Target, a bacterial response regulator (possibly a single domain of it): MITPLRILIVEDEPLIAMMLEDFIEALGHKRAGTADSVATALPLVERGSFDAVILDVNLRGGELCWPVADRLVEDGKPYLLASGGQAEALPGAHATAPVLAKPFTMDGVRVALDRLAG

Starting binder, a 63-residue minibinder: SKRLEKRLKLAEDEIKSLIIYFEKKEKSGDKGLSEDVKKAEILFTQMINYFDFLEEMLKKENQ

Modelled complex:
Amino acid sequence: MITPLRILIVEDEPLIAMMLEDFIEALGHKRAGTADSVATALPLVERGSFDAVILDVNLRGGELCWPVADRLVEDGKPYLLASGGQAEALPGAHATAPVLAKPFTMDGVRVALDRLAG
Amino acid sequence: SKRLEKRLKLAEDEIKSLIIYFEKKEKSGDKGLSEDVKKAEILFTQMINYFDFLEEMLKKENQ
Repeated sequence: MITPLRILIVEDEPLIAMMLEDFIEALGHKRAGTADSVATALPLVERGSFDAVILDVNLRGGELCWPVADRLVEDGKPYLLASGGQAEALPGAHATAPVLAKPFTMDGVRVALDRLAG
Repeated sequence: SKRLEKRLKLAEDEIKSLIIYFEKKEKSGDKGLSEDVKKAEILFTQMINYFDFLEEMLKKENQ
């Protein structure tokens, strides 16, 4: 049984962001918004109009997601991390977050979101 | 459909950007090429997975 979620997508590659929107819609969820950087993501996290976040670890220009992830922890908002470099470099504060390994499929997204809700 | 055409256009643009990026890197003599190839391989595989998904969605639309 699936509970529909409003999902915020933080991803700097436009194709991947569009792919994630299509995947979450096919899974019965909705896109709450999209951001491509820390600067554009933080205002959306502050508004809090979402149920969960798919958060890319590496953003444009080598920028890392940790300011966004830290704010999500502070606000008690669920999130999962999308990573192409494996999970081995995660800071301890985020070590238990579900990881969606790139490259991923729709089923991989489903599994990661299920772990977030569970 | 217009949605599929948009996705395919974005995939094409990504490939062109990678080609341009590697051409600039070759001219500059930059040594980061191995990591860029790994990133490109991940992105290419991601695009294949997306095309598989789009094909499934098109089958459902044509039911």

The site on the target comprises the helical residues Leu15, Ile16, Met18, Met19, Asp22, Phe23, Ala26 and Met106, and the loop residues Glu13, Gly84, Lys102, Pro103, Phe104 and Thr105. It is largely hydrophobic, with a few charges. All structures and effects described here are computational predictions, and none has been confirmed by experiment.

Each design is compared with the parent sequence, the best found up to that point. The first parent is the starting binder, which cannot be placed on the target with confidence.

## Design 1

With E14K + Y50D, the modelled interaction gets weaker. The substitutions reverse a charge in binder helix 1 and replace an aromatic ring with an acid in helix 2. Neither this design nor its parent docks reliably, so the loss cannot be traced to a contact or to either substitution alone.

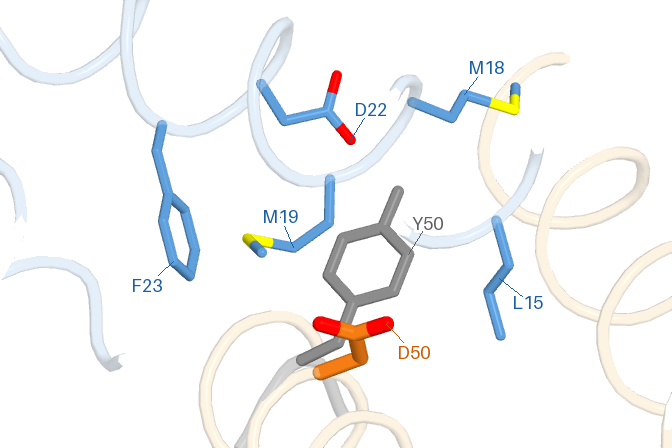
Y50D near target Leu15, Met18, Met19, Asp22 and Phe23, with the old side chain in gray, the new one in orange and target residues in blue. Only one of the repeated predictions is pictured each time, with dashes for its possible hydrogen bonds; some don't hold up in repeat predictions, and the text doesn't count them.

## Design 2

R7K + I42N leaves the modelled interaction about the same. Binder position 7, in helix 1, stays positive, while position 42, in helix 2, turns from hydrophobic to polar. The binding mode remains uncertain.

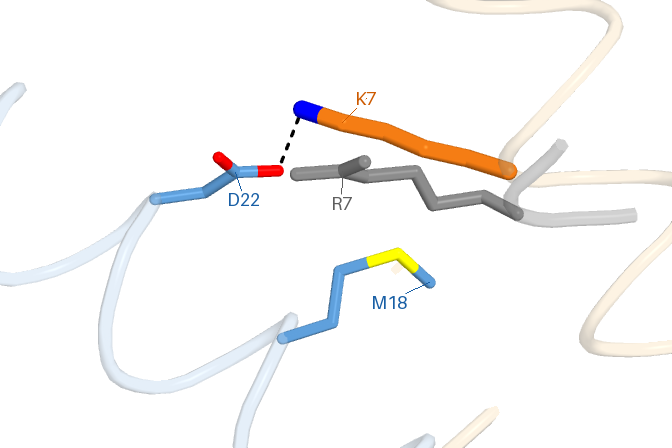
R7K with target Met18 and Asp22.

## Design 3

I20G makes no appreciable difference to the modelled interaction. Glycine removes a side chain from binder helix 1 and generally makes helices less stable. The new residue has no persistent contact with the target, which may explain the indifference.

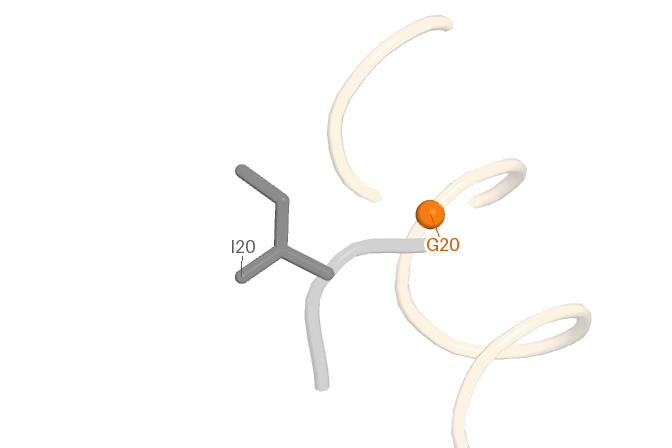
I20G, with no target residue near enough to be shown.

## Design 4

After R7K + Q46S, the modelled interaction is essentially unchanged. The binder keeps its charge at position 7 and has a shorter polar side chain at position 46, in helix 2. It still lacks a dependable placement.

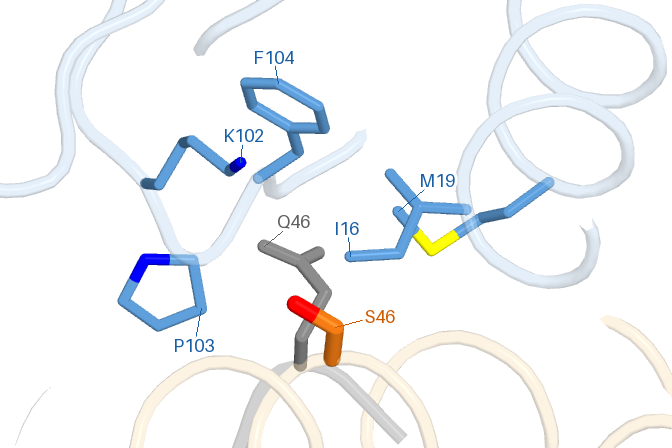
Q46S with target Ile16, Met19, Lys102, Pro103 and Phe104.

## Design 5

T45M + L54H neither strengthens nor weakens the modelled interaction noticeably. Binder helix 2 gains a flexible hydrophobic side chain at one position and a polar ring at the other, but the complex is too uncertain to assign contacts to either.

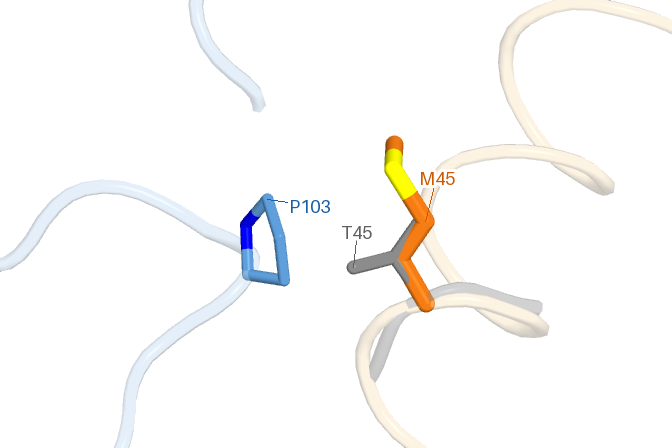
T45M with target Pro103.

## Design 6

With L10A + Q46H, the modelled interaction holds at about the same strength. Contacts can now be assigned, however. In helix 1, binder Ala10 rests against target Met18. Binder His46 lies against target Ile16, Met19, Lys102, Pro103 and Phe104, and hydrogen-bonds to the Phe104 backbone. These contacts bring no clear advantage, and the substitutions are not kept.

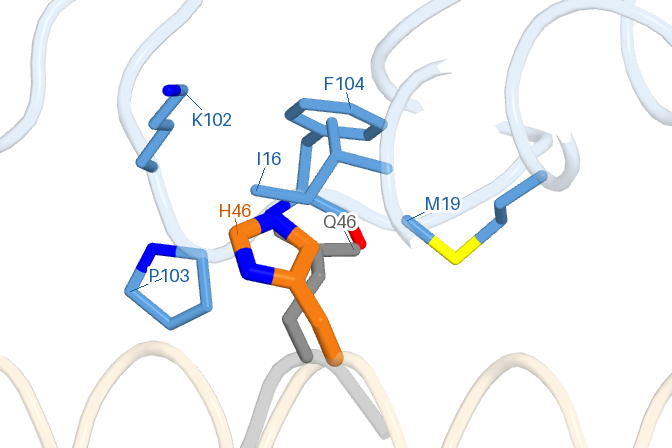
Q46H with target Ile16, Met19, Lys102, Pro103 and Phe104.

## Design 7

L10M leaves the modelled interaction much as it was. This conservative hydrophobic exchange in binder helix 1 does not resolve how the two proteins meet.

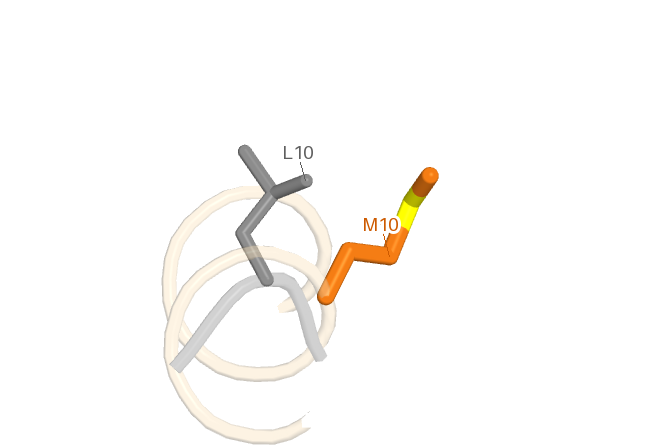
L10M, with the old binder superimposed on the new pose and no target residue close enough to appear.

## Design 8

Q46W makes the modelled interaction weaker. Designs with serine or histidine at this binder position held level, so the larger indole may be hard to accommodate. Without a trustworthy pose, that explanation is tentative.

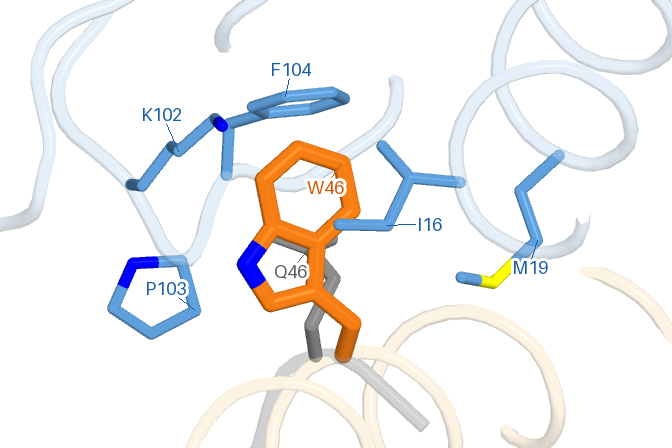
Q46W with target Ile16, Met19, Lys102, Pro103 and Phe104.

## Design 9

Under E35R, the modelled interaction shows no real change. Reversing this charge in binder helix 2 leaves the docking unresolved, and the starting binder remains the parent sequence.

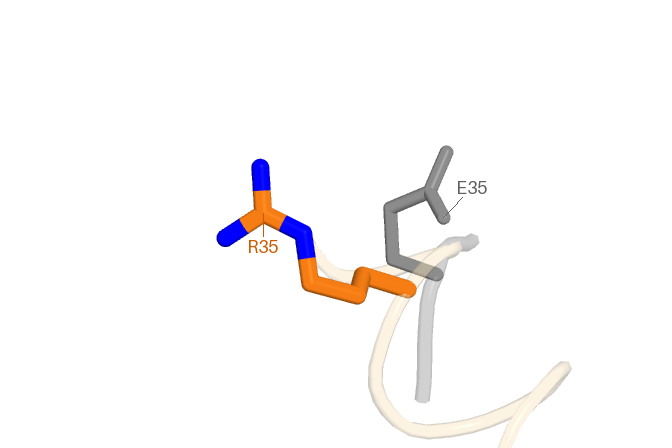
E35R, with no target residue within drawing distance.

## Design 10

With A11L, the modelled interaction gets much stronger. The binder now has a defined pose, in which Leu11 of helix 1 packs against target Leu15. The larger hydrophobic side chain may help by covering that leucine, or by steadying the binder's own helices. This design becomes the parent sequence.

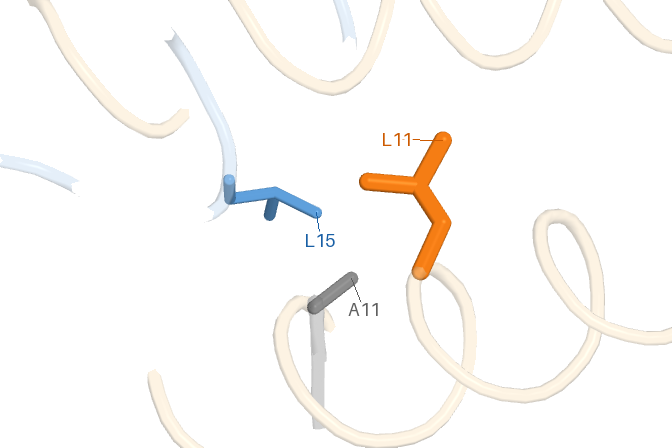
A11L with target Leu15.

## Design 11

R7K, now made alone, strengthens the modelled interaction. Binder Arg7 packs against target Met18 and Asp22 and forms a salt bridge with Asp22. Lys7 retains the salt bridge and the Met18 contact but no longer packs against Asp22.

Both side chains offer a nonpolar stem for the methionine and a positive tip for the aspartate, so the contacts do not explain the gain. Designs 2 and 4 included R7K without benefit, perhaps because they lacked a settled pose, although each also carried another substitution. Lys7 joins the parent sequence.

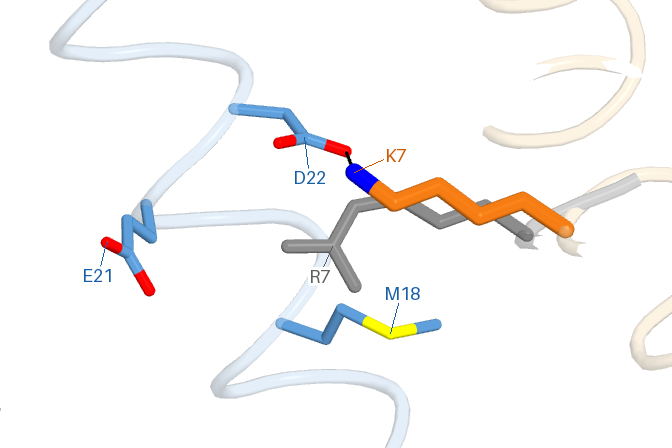
R7K with target Met18, Glu21 and Asp22.

## Design 12

R3I + L11V yields a stronger modelled interaction. In binder helix 1, neither Arg3 nor Ile3 touches the target consistently, and Val11 gives up the contact that Leu11 made with target Leu15. The contacts do not account for the improvement, and the two substitutions cannot be separated.

Direct packing from position 11 is evidently dispensable here, so a hydrophobic residue larger than alanine may act mainly through the binder's own structure. Both substitutions pass into the parent sequence.

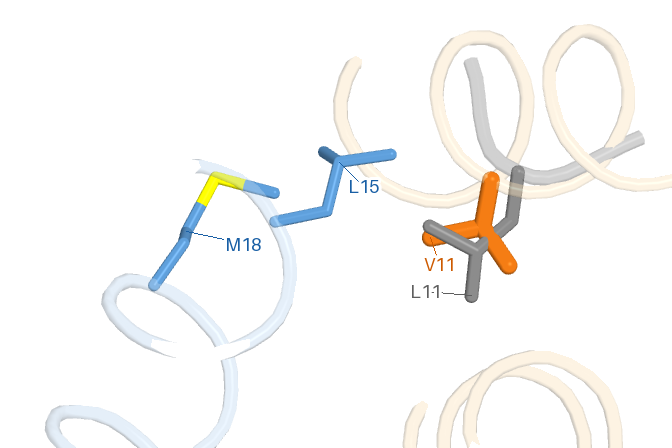
L11V with target Leu15 and Met18.

## Design 13

The substitution Y50W weakens the modelled interaction. Binder Tyr50 packs against target Met18, Met19 and Asp22 and hydrogen-bonds to Asp22. Trp50 keeps the hydrogen bond and both methionines, but packs against target Leu15 in place of Asp22.

Helix 1 also adjusts: binder Lys7 shifts its packing from target Met18 to Asp22, and binder Leu10 meets target Leu15 and Met18. The larger ring may be displacing its neighbours from a better arrangement. Tyr50 stays.

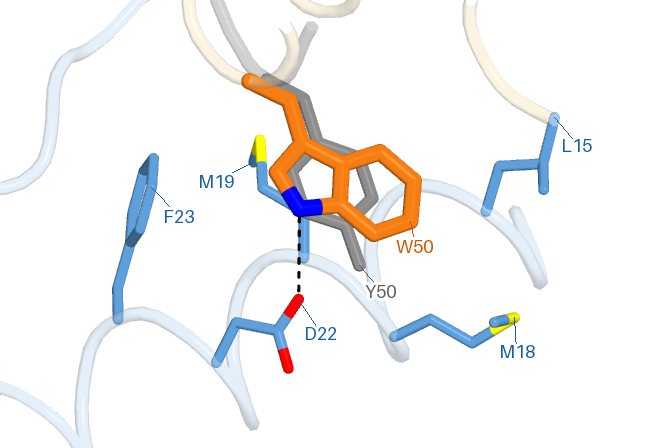
Y50W with target Leu15, Met18, Met19, Asp22 and Phe23.

## Design 14

I42L has little effect on the modelled interaction. Binder Ile42 touches target Gly84 and Lys102, whereas Leu42 touches only Gly84. These loops seem to accept either aliphatic shape, with the Lys102 contact contributing little. The parent sequence is retained.

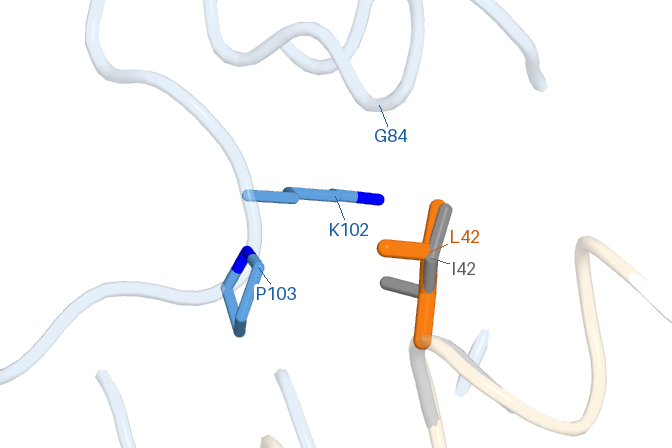
I42L with target Gly84, Lys102 and Pro103.

## Design 15

With I42R + Y50S, the modelled interaction gets much weaker. The binder loses its defined pose, and with it the contacts of Ile42 with target Gly84 and Lys102 and of Tyr50 with target Met18, Met19 and Asp22. Serine is probably too small to cover the methionines, and arginine may be repelled by target Lys102. Either or both could be responsible.

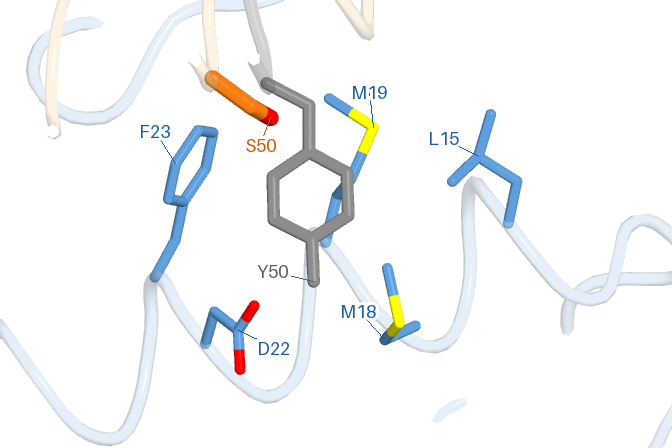
Y50S with target Leu15, Met18, Met19, Asp22 and Phe23.

## Design 16

L43F + Q46S leaves the modelled interaction roughly level. In helix 2, binder Phe43 keeps the leucine's contact with target Ile16 and adds Glu13. Binder Ser46 loses the glutamine's packing against target Ile16, Pro103 and Phe104, but preserves the Met19 contact and the hydrogen bond to the Phe104 backbone.

Nearby, binder Met47 reaches target Ile16, and binder Ile42 trades target Gly84 for Pro103. The new packing may offset what is lost. Neither substitution is carried forward.

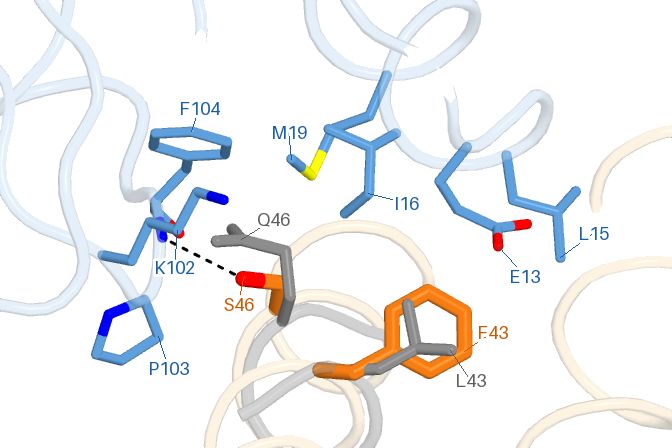
Q46S and L43F with target Glu13, Leu15, Ile16, Met19, Lys102, Pro103 and Phe104.

## Design 17

After F53Y, the modelled interaction is about as strong as before. Phe53, in binder helix 2, lies against target Asp22, Phe23, Ala26 and Met106, while Tyr53 keeps only Phe23 and Met106. Elsewhere, binder Lys39 forms a salt bridge with target Asp12, and binder Ile42 reaches target Pro103. The shared aromatic ring appears sufficient for this hydrophobic patch, though the added contacts could mask a loss. Phe53 stays.

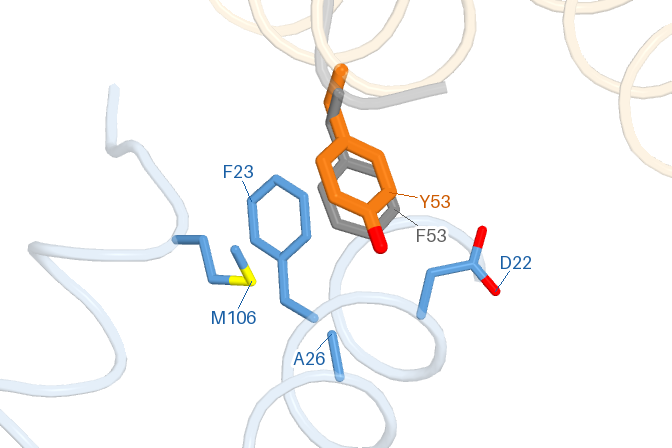
F53Y with target Asp22, Phe23, Ala26 and Met106.

## Design 18

L54Y makes the modelled interaction much weaker. Leu54, in binder helix 2, only grazes target Asp22, whereas Tyr54 packs against it and hydrogen-bonds to it. Binder Tyr50 also gains hydrogen bonds to the backbone of target Met18 and Met19.

The added contacts do not explain the loss. One possibility is that another bulky ring crowds Asp22, which already engages binder Lys7 and Tyr50 in the parent sequence. The substitution is discarded.

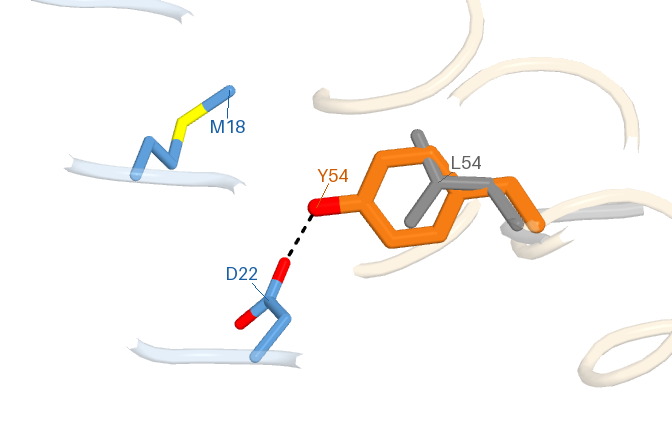
L54Y with target Met18 and Asp22.

## Final design

Design 12 is the best overall and differs from the starting binder by R3I + R7K + A11V. Its modelled interaction is much stronger than at the start, and its interface is predicted with confidence.

Final binder: SKILEKKLKLVEDEIKSLIIYFEKKEKSGDKGLSEDVKKAEILFTQMINYFDFLEEMLKKENQ

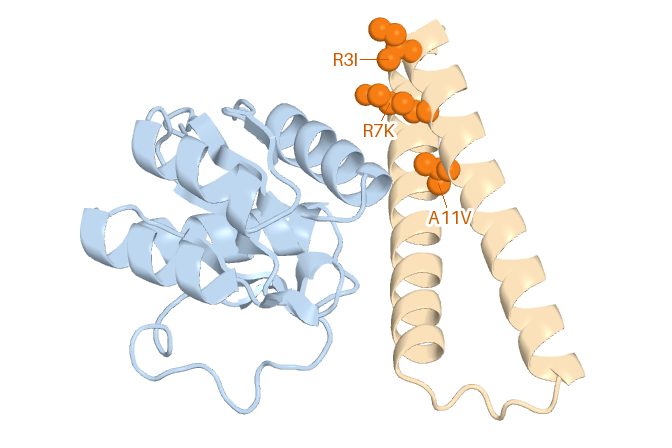
The final complex, with the target in pale blue, the binder in pale orange and the side chains that differ from the start as orange spheres.

## What the target favors

The predictions favor a mostly hydrophobic binder helix, here helix 2, with polar groups placed for target Asp22 and the Phe104 backbone. Binder position 50 suits tyrosine, which covers target Met18 and Met19 while hydrogen-bonding to Asp22. Position 53 accepts phenylalanine or tyrosine against target Phe23 and Met106.

Binder position 46 suits a small or medium polar residue that can hydrogen-bond to the target Phe104 backbone, as binder Asn49 also does. Position 42 accepts isoleucine or leucine near target Gly84. Binder Leu43, Thr45 and Met47 add packing against target Ile16, Pro103 and Leu15, respectively.

In binder helix 1, Glu14 rests against target Leu15, and the predictions favor lysine over arginine at position 7, pairing with target Asp22. They also favor a hydrophobic residue larger than alanine at position 11. Val11 and Ile3 occur in the best design, although neither makes a lasting target contact.

The predictions disfavor tryptophan at binder positions 46 and 50 and tyrosine at position 54. Small polar replacements for Tyr50 also look unfavorable, though they were tested only alongside E14K or I42R. Extra bulk or extra hydrogen bonds do not by themselves strengthen the modelled interaction at this site.